Editing a nanobody against dihydroneopterin aldolase

The target is dihydroneopterin aldolase from Sphingomonas: MALDDPFFDRGMTIHVTISGLQVAADIGVYAHEHGRAQPLVVDILLAIDAPAHDALQETIDYQRVADDAHALALRRTALIETYAMRLAERCIAHPRVQRAEVRVSKPGALRGGLAGARVSLAR

The starting nanobody, numbered sequentially like the target: EVQLQASGGGLVQAGGSLRLSCAASRSIANSWFTGWYRQAPGKQRELVASILNTGVIAYPDSVKGRFAISRDNAENTVYLQMNSLKPEDTAVYYCNTLTLSGQDFWGQGTQVTVSS

The predicted pose of the binder on its target:
């Protein structure tokens, strides 16, 4: 947009986010972790094209994304990276999502800090 | 201190229904996690239903649409309604609750046997 024209807007990227989502997960590499629910904190950022209309079908239903995060957490996994990868893949499967970033923190894995994983996936 | 008592198991034919109950000795309304696990012989214990203090309910794909967890806070009881039962659902079922402080309480198991 080299010329000054107020009706021509530059491209817009919209992010739909879920922050601080607590899920109960069957996760861990150690035997004492198996078969016992553990909390994970999940942050999700989805890049989508700007909606053309003010309608739900023009964007992402973040409640459905949150539901997927909860359901996937019940599947036993060893690594938080694996859970984060599965959730990112589920998110990018939606045709409106151009990029999915999933960050997972496992409270209590470190004394005084948080261990986590971050997965970024683009079309 | 919370004591959990699971009941309602039994023998049922495939396609049938059972309702499991887990009675708590005190309120579990503020427990961070409440859930049902099952363990079949020779298999690892697996989570089949959860309800969080936020009210969020989750199921794995293997039972979604067939099992329903609910909580009655007035009775300090958690239920698992199991419909369209399959022989693969045969297992000992356990209820479990976790507090925010990490205290962990388990009920004794109740046997569910689904005959073909």
């Amino acid at each position: 947009m080299a010329l000054d024209d107020p009706f021509f807007d530059r491209g817009m990227t919209i992010h739909v986010t879920i922050s601080g989502l607590q899920v109960a997960a069957d996760i861990g590499v150690y035997a004492h972790e198996h078969g016992r629910a553990q909390p994970l904190v999940v942050d999700i950022l989805l890049a989508i094209d700007a909606p053309a209309h003010d309608a739900l079908q023009e964007t992402i239903d973040y409640q459905r994304v949150a539901d997927d995060a909860h359901a996937l957490a019940l599947r036993r996994t060893a690594l938080i990276e694996t859970y984060a990868m599965r959730l990112a893949e589920r998110c990018i499967a939606h045709p409106r999502v151009q990029r999915a970033e999933v960050r997972v923190s496992k409270p209590g894995a470190l004394r005084g800090g948080l261990a986590g994983a971050r997965v970024s996936l683009a079309r | 201190e919370v004591q959990l008592q699971a009941s309602g198991g039994g023998l049922v034919q495939a396609g049938g229904s059972l309702r499991l109950s887990c009675a708590a000795s005190r309120s579990i309304a503020n427990s961070w996690f409440t859930g049902w696990y099952r363990q079949a012989p020779g298999k690892q214990r697996e989570l089949v239903a959860s309800i969080l203090n936020t009210g969020v309910i989750a199921y794995p794909d293997s039972v979604k649409g067939r099992f329903a967890i609910s909580r009655d806070n007035a009775e300090n009881t958690v239920y698992l309604q199991m419909n369209s039962l399959k022989p693969e659902d045969t297992a000992v079922y356990y209820c479990n609750t976790l507090t925010l402080s990490g205290q962990d309480f388990w009920g004794q198991g109740t046997q569910v046997t689904v005959s073909s």

Every structure and outcome here is computed, not measured in an assay.

Does F33M+V56A+G102Q retain, exceed or fall short of the binding of the starting design, our first baseline? Prediction: it exceeds it. In CDR3, G102 hardly reaches target R36, whereas Q102 hydrogen-bonds to it through its own backbone, packs on target P39 and hydrogen-bonds to the backbone of target P107. In CDR1, M33 only grazes target A24 and A37, where F33 packs, and in CDR2, A56 keeps the valine's contact with target H70. Binder W32 also gains a hydrogen bond to target Q22. The glutamine's reach is a plausible cause, but no edit is tested alone. All three enter the baseline.

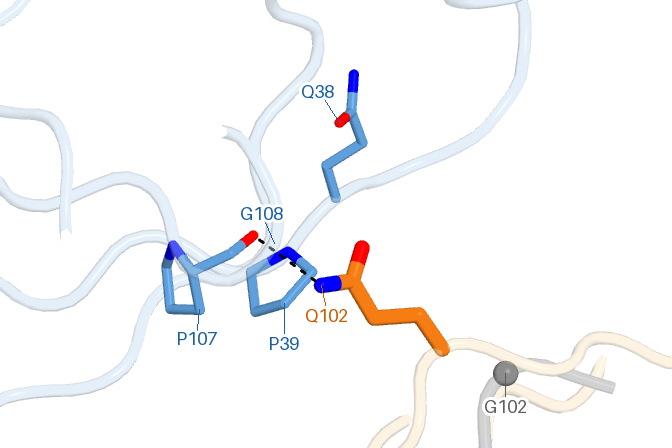
G102Q near target Q38, P39, P107 and G108, with the old side chain gray, the new one orange and target residues blue. Only one of the repeated predictions is pictured each time, with dashes for its possible hydrogen bonds; the text goes by what most predictions agree on, which may be fewer bonds.

True or false: L52P and the baseline bind about equally? Prediction: false; the variant binds far worse. L52, in CDR2, only brushes target Q22, V23, A24 and H70, yet with proline the model cannot place the binder reliably. Such light contacts do not explain the loss; leucine may help shape the loop.

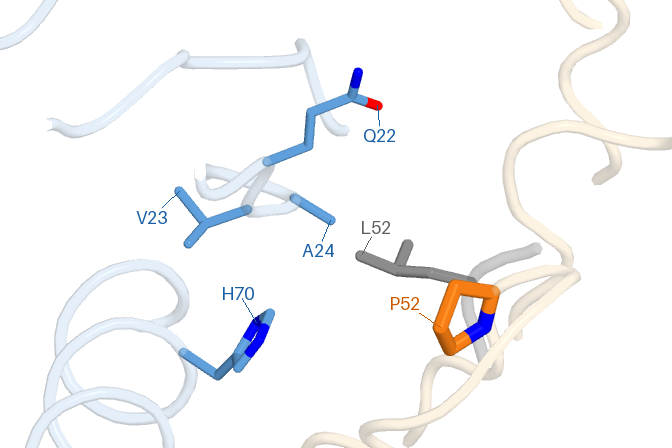
L52P laid onto the earlier design's pose, near target Q22, V23, A24 and H70.

How does D104Q compare with the baseline? Prediction: it probably underperforms. D104, in CDR3, forms a salt bridge with target R36, while neutral glutamine merely packs there, and binder Q102 loses its backbone hydrogen bond to that arginine. The likely cost is giving up polar contacts with little in return.

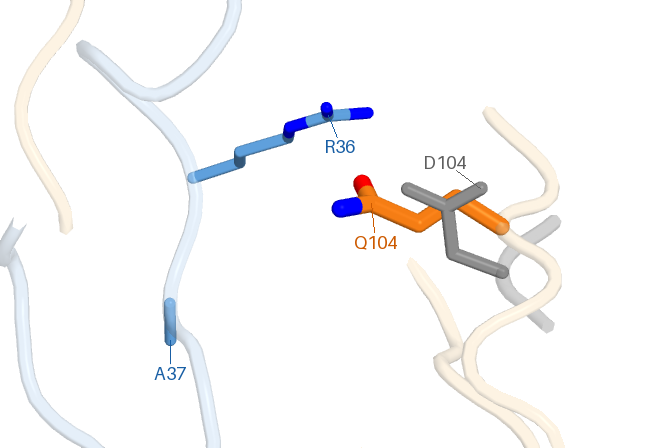
D104Q beside target R36 and A37.

Which binds more strongly, W32F or the baseline? Prediction: the variant appears stronger. W32 hydrogen-bonds to target Q22 and packs on Q22, V23, A24 and P39, all strand residues. Phenylalanine gives up the hydrogen bond and the V23 contact but keeps the rest. Fewer contacts do not explain a gain, though the smaller ring may sit more comfortably. W32F joins the baseline.

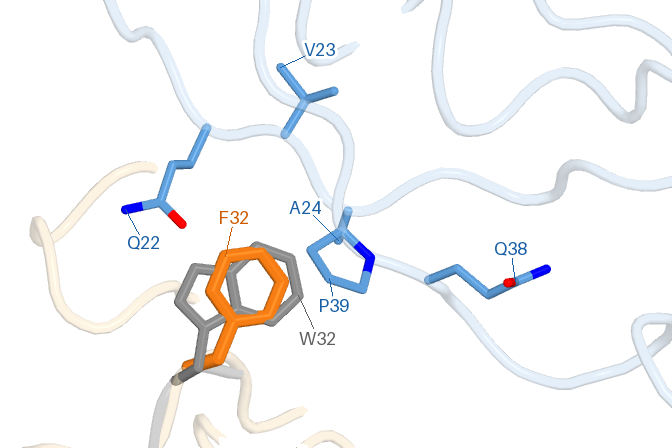
W32F beside target Q22, V23, A24, Q38 and P39.

Does F32L make this a weaker binder? Prediction: yes, far weaker. Phenylalanine rests on target Q22, A24 and P39, but leucine yields no dependable model of the complex. Since tryptophan and phenylalanine both dock here, this patch seems to need a broad, flat ring as well as hydrophobicity.

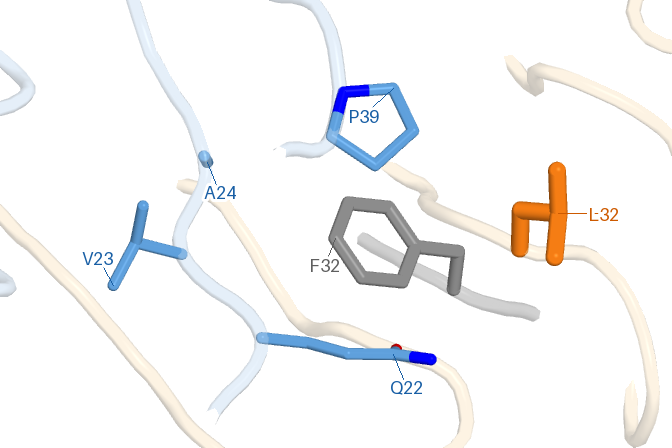
F32L beside target Q22, V23, A24 and P39.

Does L52D retain, exceed or fall short of the baseline's binding? Prediction: it falls far short. Leucine's light touch on target Q22, V23, A24 and H70 gives way to an uncertain binding arrangement. Aspartate is short and charged, and may be a poor substitute for a hydrophobic side chain that supports CDR2.

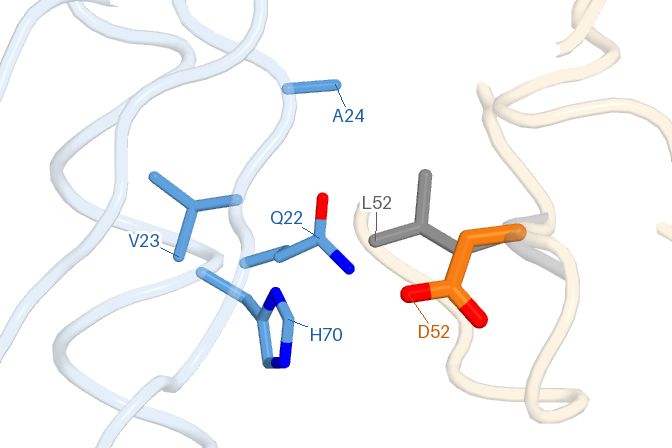
L52D laid onto the earlier design's pose, near target Q22, V23, A24 and H70.

Is it true that L52F binds about as well as the baseline? Prediction: no; it binds far worse. Phenylalanine keeps the hydrophobic character next to target V23 and A24, yet the binder again finds no reliable placement. Taken with proline and aspartate, this suggests that leucine's particular size and shape matter, however little it touches.

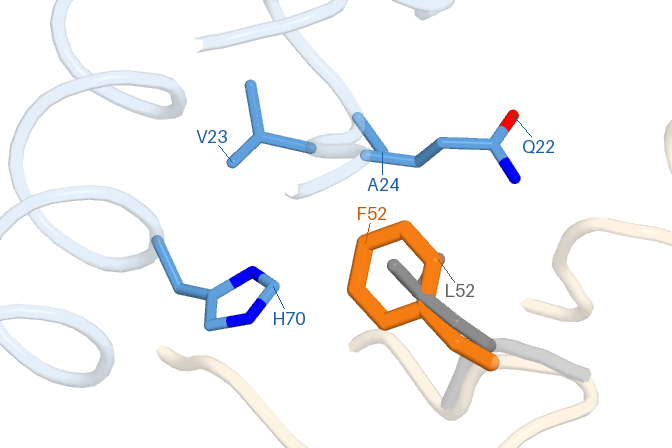
L52F laid onto the earlier design's pose, near target Q22, V23, A24 and H70.

What does A58T do relative to the baseline? Prediction: it probably underperforms by a wide margin. At this CDR2 position, both side chains pack on the target helix at H70 and L74. With threonine, however, binder A56 loses target H70, and framework Y37 and R45 stop packing on target G35. The branched side chain may wedge the surfaces apart. The baseline keeps alanine.

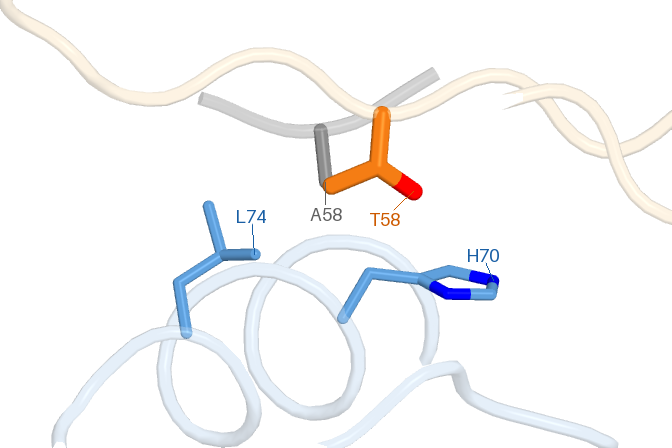
A58T against target H70 and L74.

Between Q102E and the baseline, which binds more strongly? Prediction: the baseline. Glutamate keeps the backbone hydrogen bond to target R36 and the packing on P39, but loses the bond to the P107 backbone. Glutamine's amide can donate a hydrogen to a backbone carbonyl and a carboxylate cannot, which probably accounts for the difference.

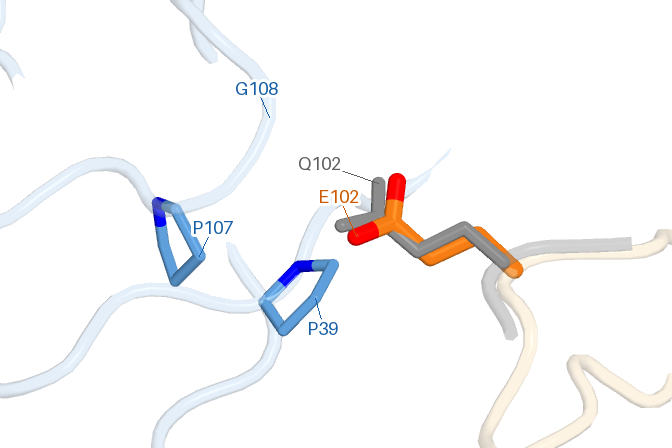
Q102E beside target P39, P107 and G108.

Would F32Y+A56F+Q102K weaken binding? Prediction: yes, greatly. No trustworthy complex emerges, so the new contacts are unknown. The edits add a hydroxyl to the ring on target Q22, A24 and P39, bulk against target H70, and a positive charge in place of the amide that bonds to target P107. Any could be responsible.

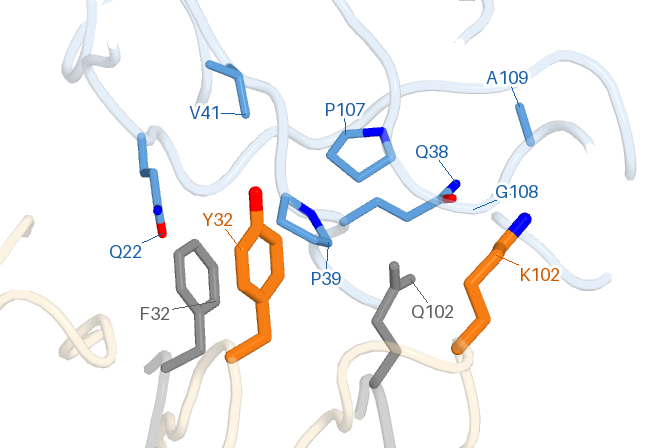
F32Y and Q102K with target Q22, Q38, P39, V41, P107, G108 and A109.

Does Q102L match, exceed or fall short of the baseline's binding? Prediction: it falls short. Leucine still packs on target P39, but the hydrogen bonds to R36 and P107 both disappear. Covering the proline is apparently not enough without a polar tip.

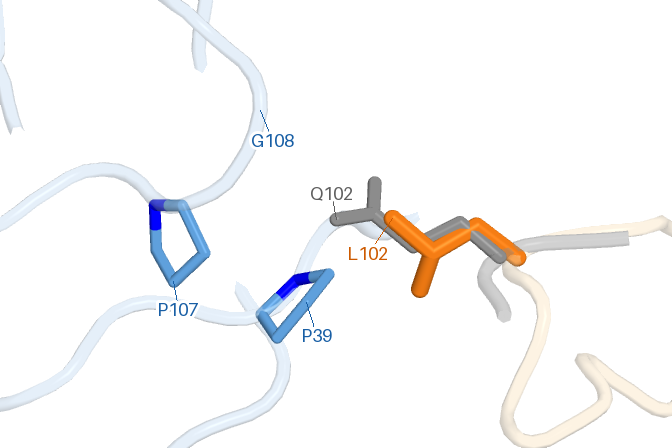
Q102L beside target P39, P107 and G108.

True or false: S50D+L52F+D104I binds about as well as the baseline? Prediction: false; it binds far worse. The model cannot settle on a complex. S50D brings a charge to a CDR2 position that skims hydrophobic target L74, and D104I removes the salt bridge to target R36. L52F is already very damaging alone, so we learn little about the other two.

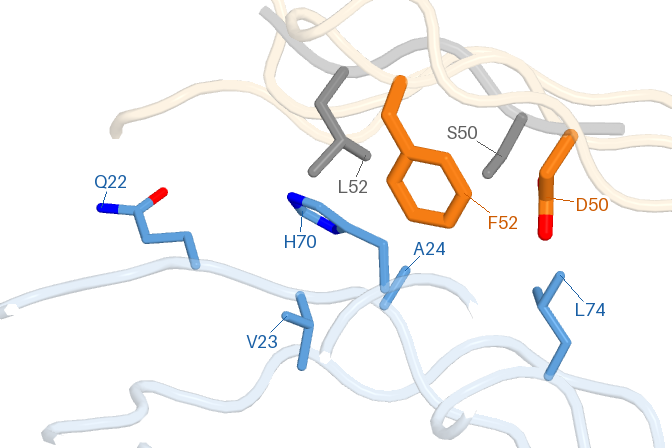
L52F and S50D near target Q22, V23, A24, H70 and L74.

How does L98P fare against the baseline? Prediction: it probably does much worse. L98, in CDR3, makes only glancing contact with target R36, A37 and P39, and the proline variant has no convincing docked structure. Proline restricts the backbone and lacks an amide hydrogen, so it may distort the loop carrying binder Q102 and D104.

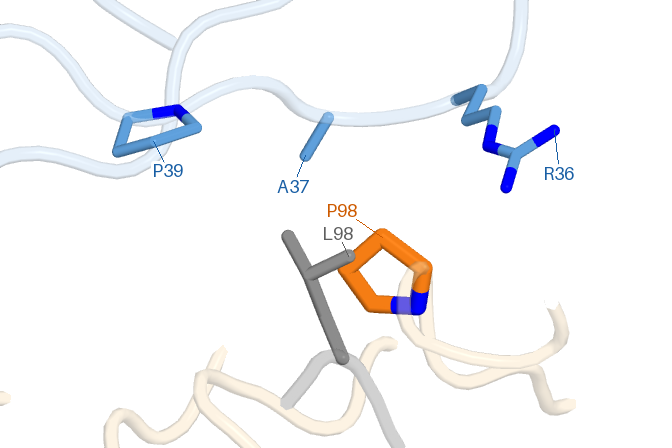
L98P near target R36, A37 and P39.

Which ranks as the stronger binder, Q102S or the baseline? Prediction: the baseline. Serine keeps the backbone hydrogen bond to target R36 and adds one from its side chain, while binder F32 and L98 gain packing. But it no longer reaches target P39 or P107. Glutamate, leucine and serine all lose the P107 bond, which points to that bond as glutamine's advantage.

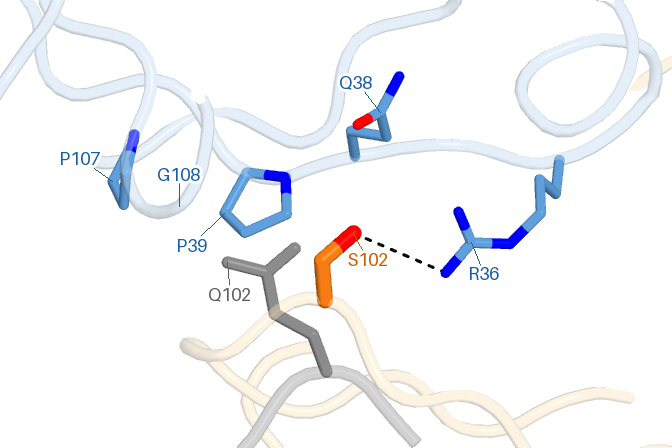
Q102S with target R36, Q38, P39, P107 and G108.

Does D104H make this a weaker binder? Prediction: not weaker; stronger, in fact. Histidine gives up the salt bridge to target R36, but packs on R36 and A37 and hydrogen-bonds to the A37 backbone. Binder F32 gains contact with target V23, while binder Y37 stops packing on R36. Glutamine here loses the same salt bridge without gaining A37, so the ring's added packing and backbone bond probably repay the loss. D104H joins the baseline.

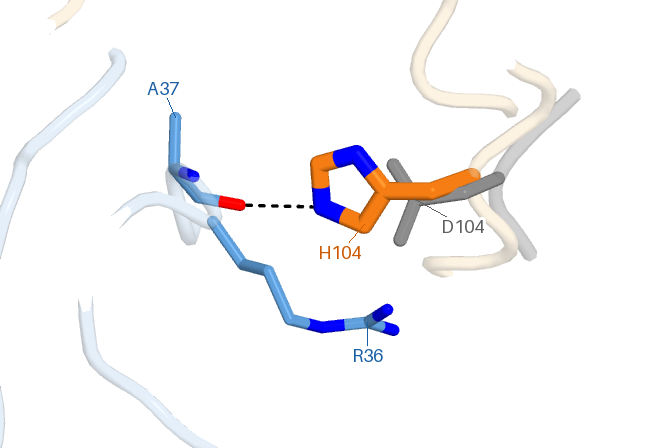
D104H beside target R36 and A37.

Does F32M+S50L+A56N retain, exceed or fall short of the baseline's binding? Prediction: it falls far short. The binder's placement becomes uncertain. Methionine removes the ring from target Q22, V23, A24 and P39, while leucine adds bulk near target L74 and asparagine adds a larger, polar group at H70. Losing the ring echoes F32L, but the three effects cannot be separated.

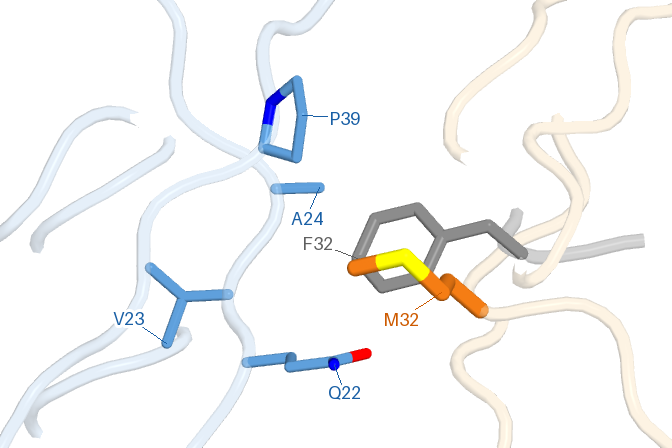
F32M beside target Q22, V23, A24 and P39.

The best design is W32F+F33M+V56A+G102Q+D104H, predicted to bind far better than the start: EVQLQASGGGLVQAGGSLRLSCAASRSIANSFMTGWYRQAPGKQRELVASILNTGAIAYPDSVKGRFAISRDNAENTVYLQMNSLKPEDTAVYYCNTLTLSQQHFWGQGTQVTVSS

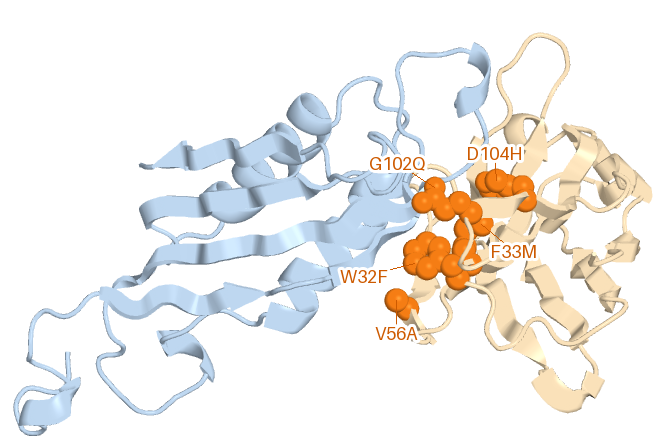
The whole final complex, with the target pale blue, the binder pale orange and side chains that differ from the start as orange spheres.

So what does this target want? The predictions favor an aromatic ring at binder position 32, phenylalanine over tryptophan, lying on target Q22, V23, A24 and P39. They favor glutamine at 102, long enough to cover target P39 and donate a hydrogen bond to the P107 backbone, and histidine at 104, packing on target R36 and bonding to the A37 backbone. Against the target helix at H70 and L74, they favor a small alanine at 58. The best design also packs A56 and L47 on that helix and M33 on target A24, and bonds framework Y37 and R45 to the target backbone at A37 and G35, though none of these is tested alone. The edits to avoid are leucine at 32, threonine at 58, proline at 98, glutamate, leucine or serine at 102, glutamine at 104, and every replacement tried for L52, a residue that seems to matter far more than its contacts suggest.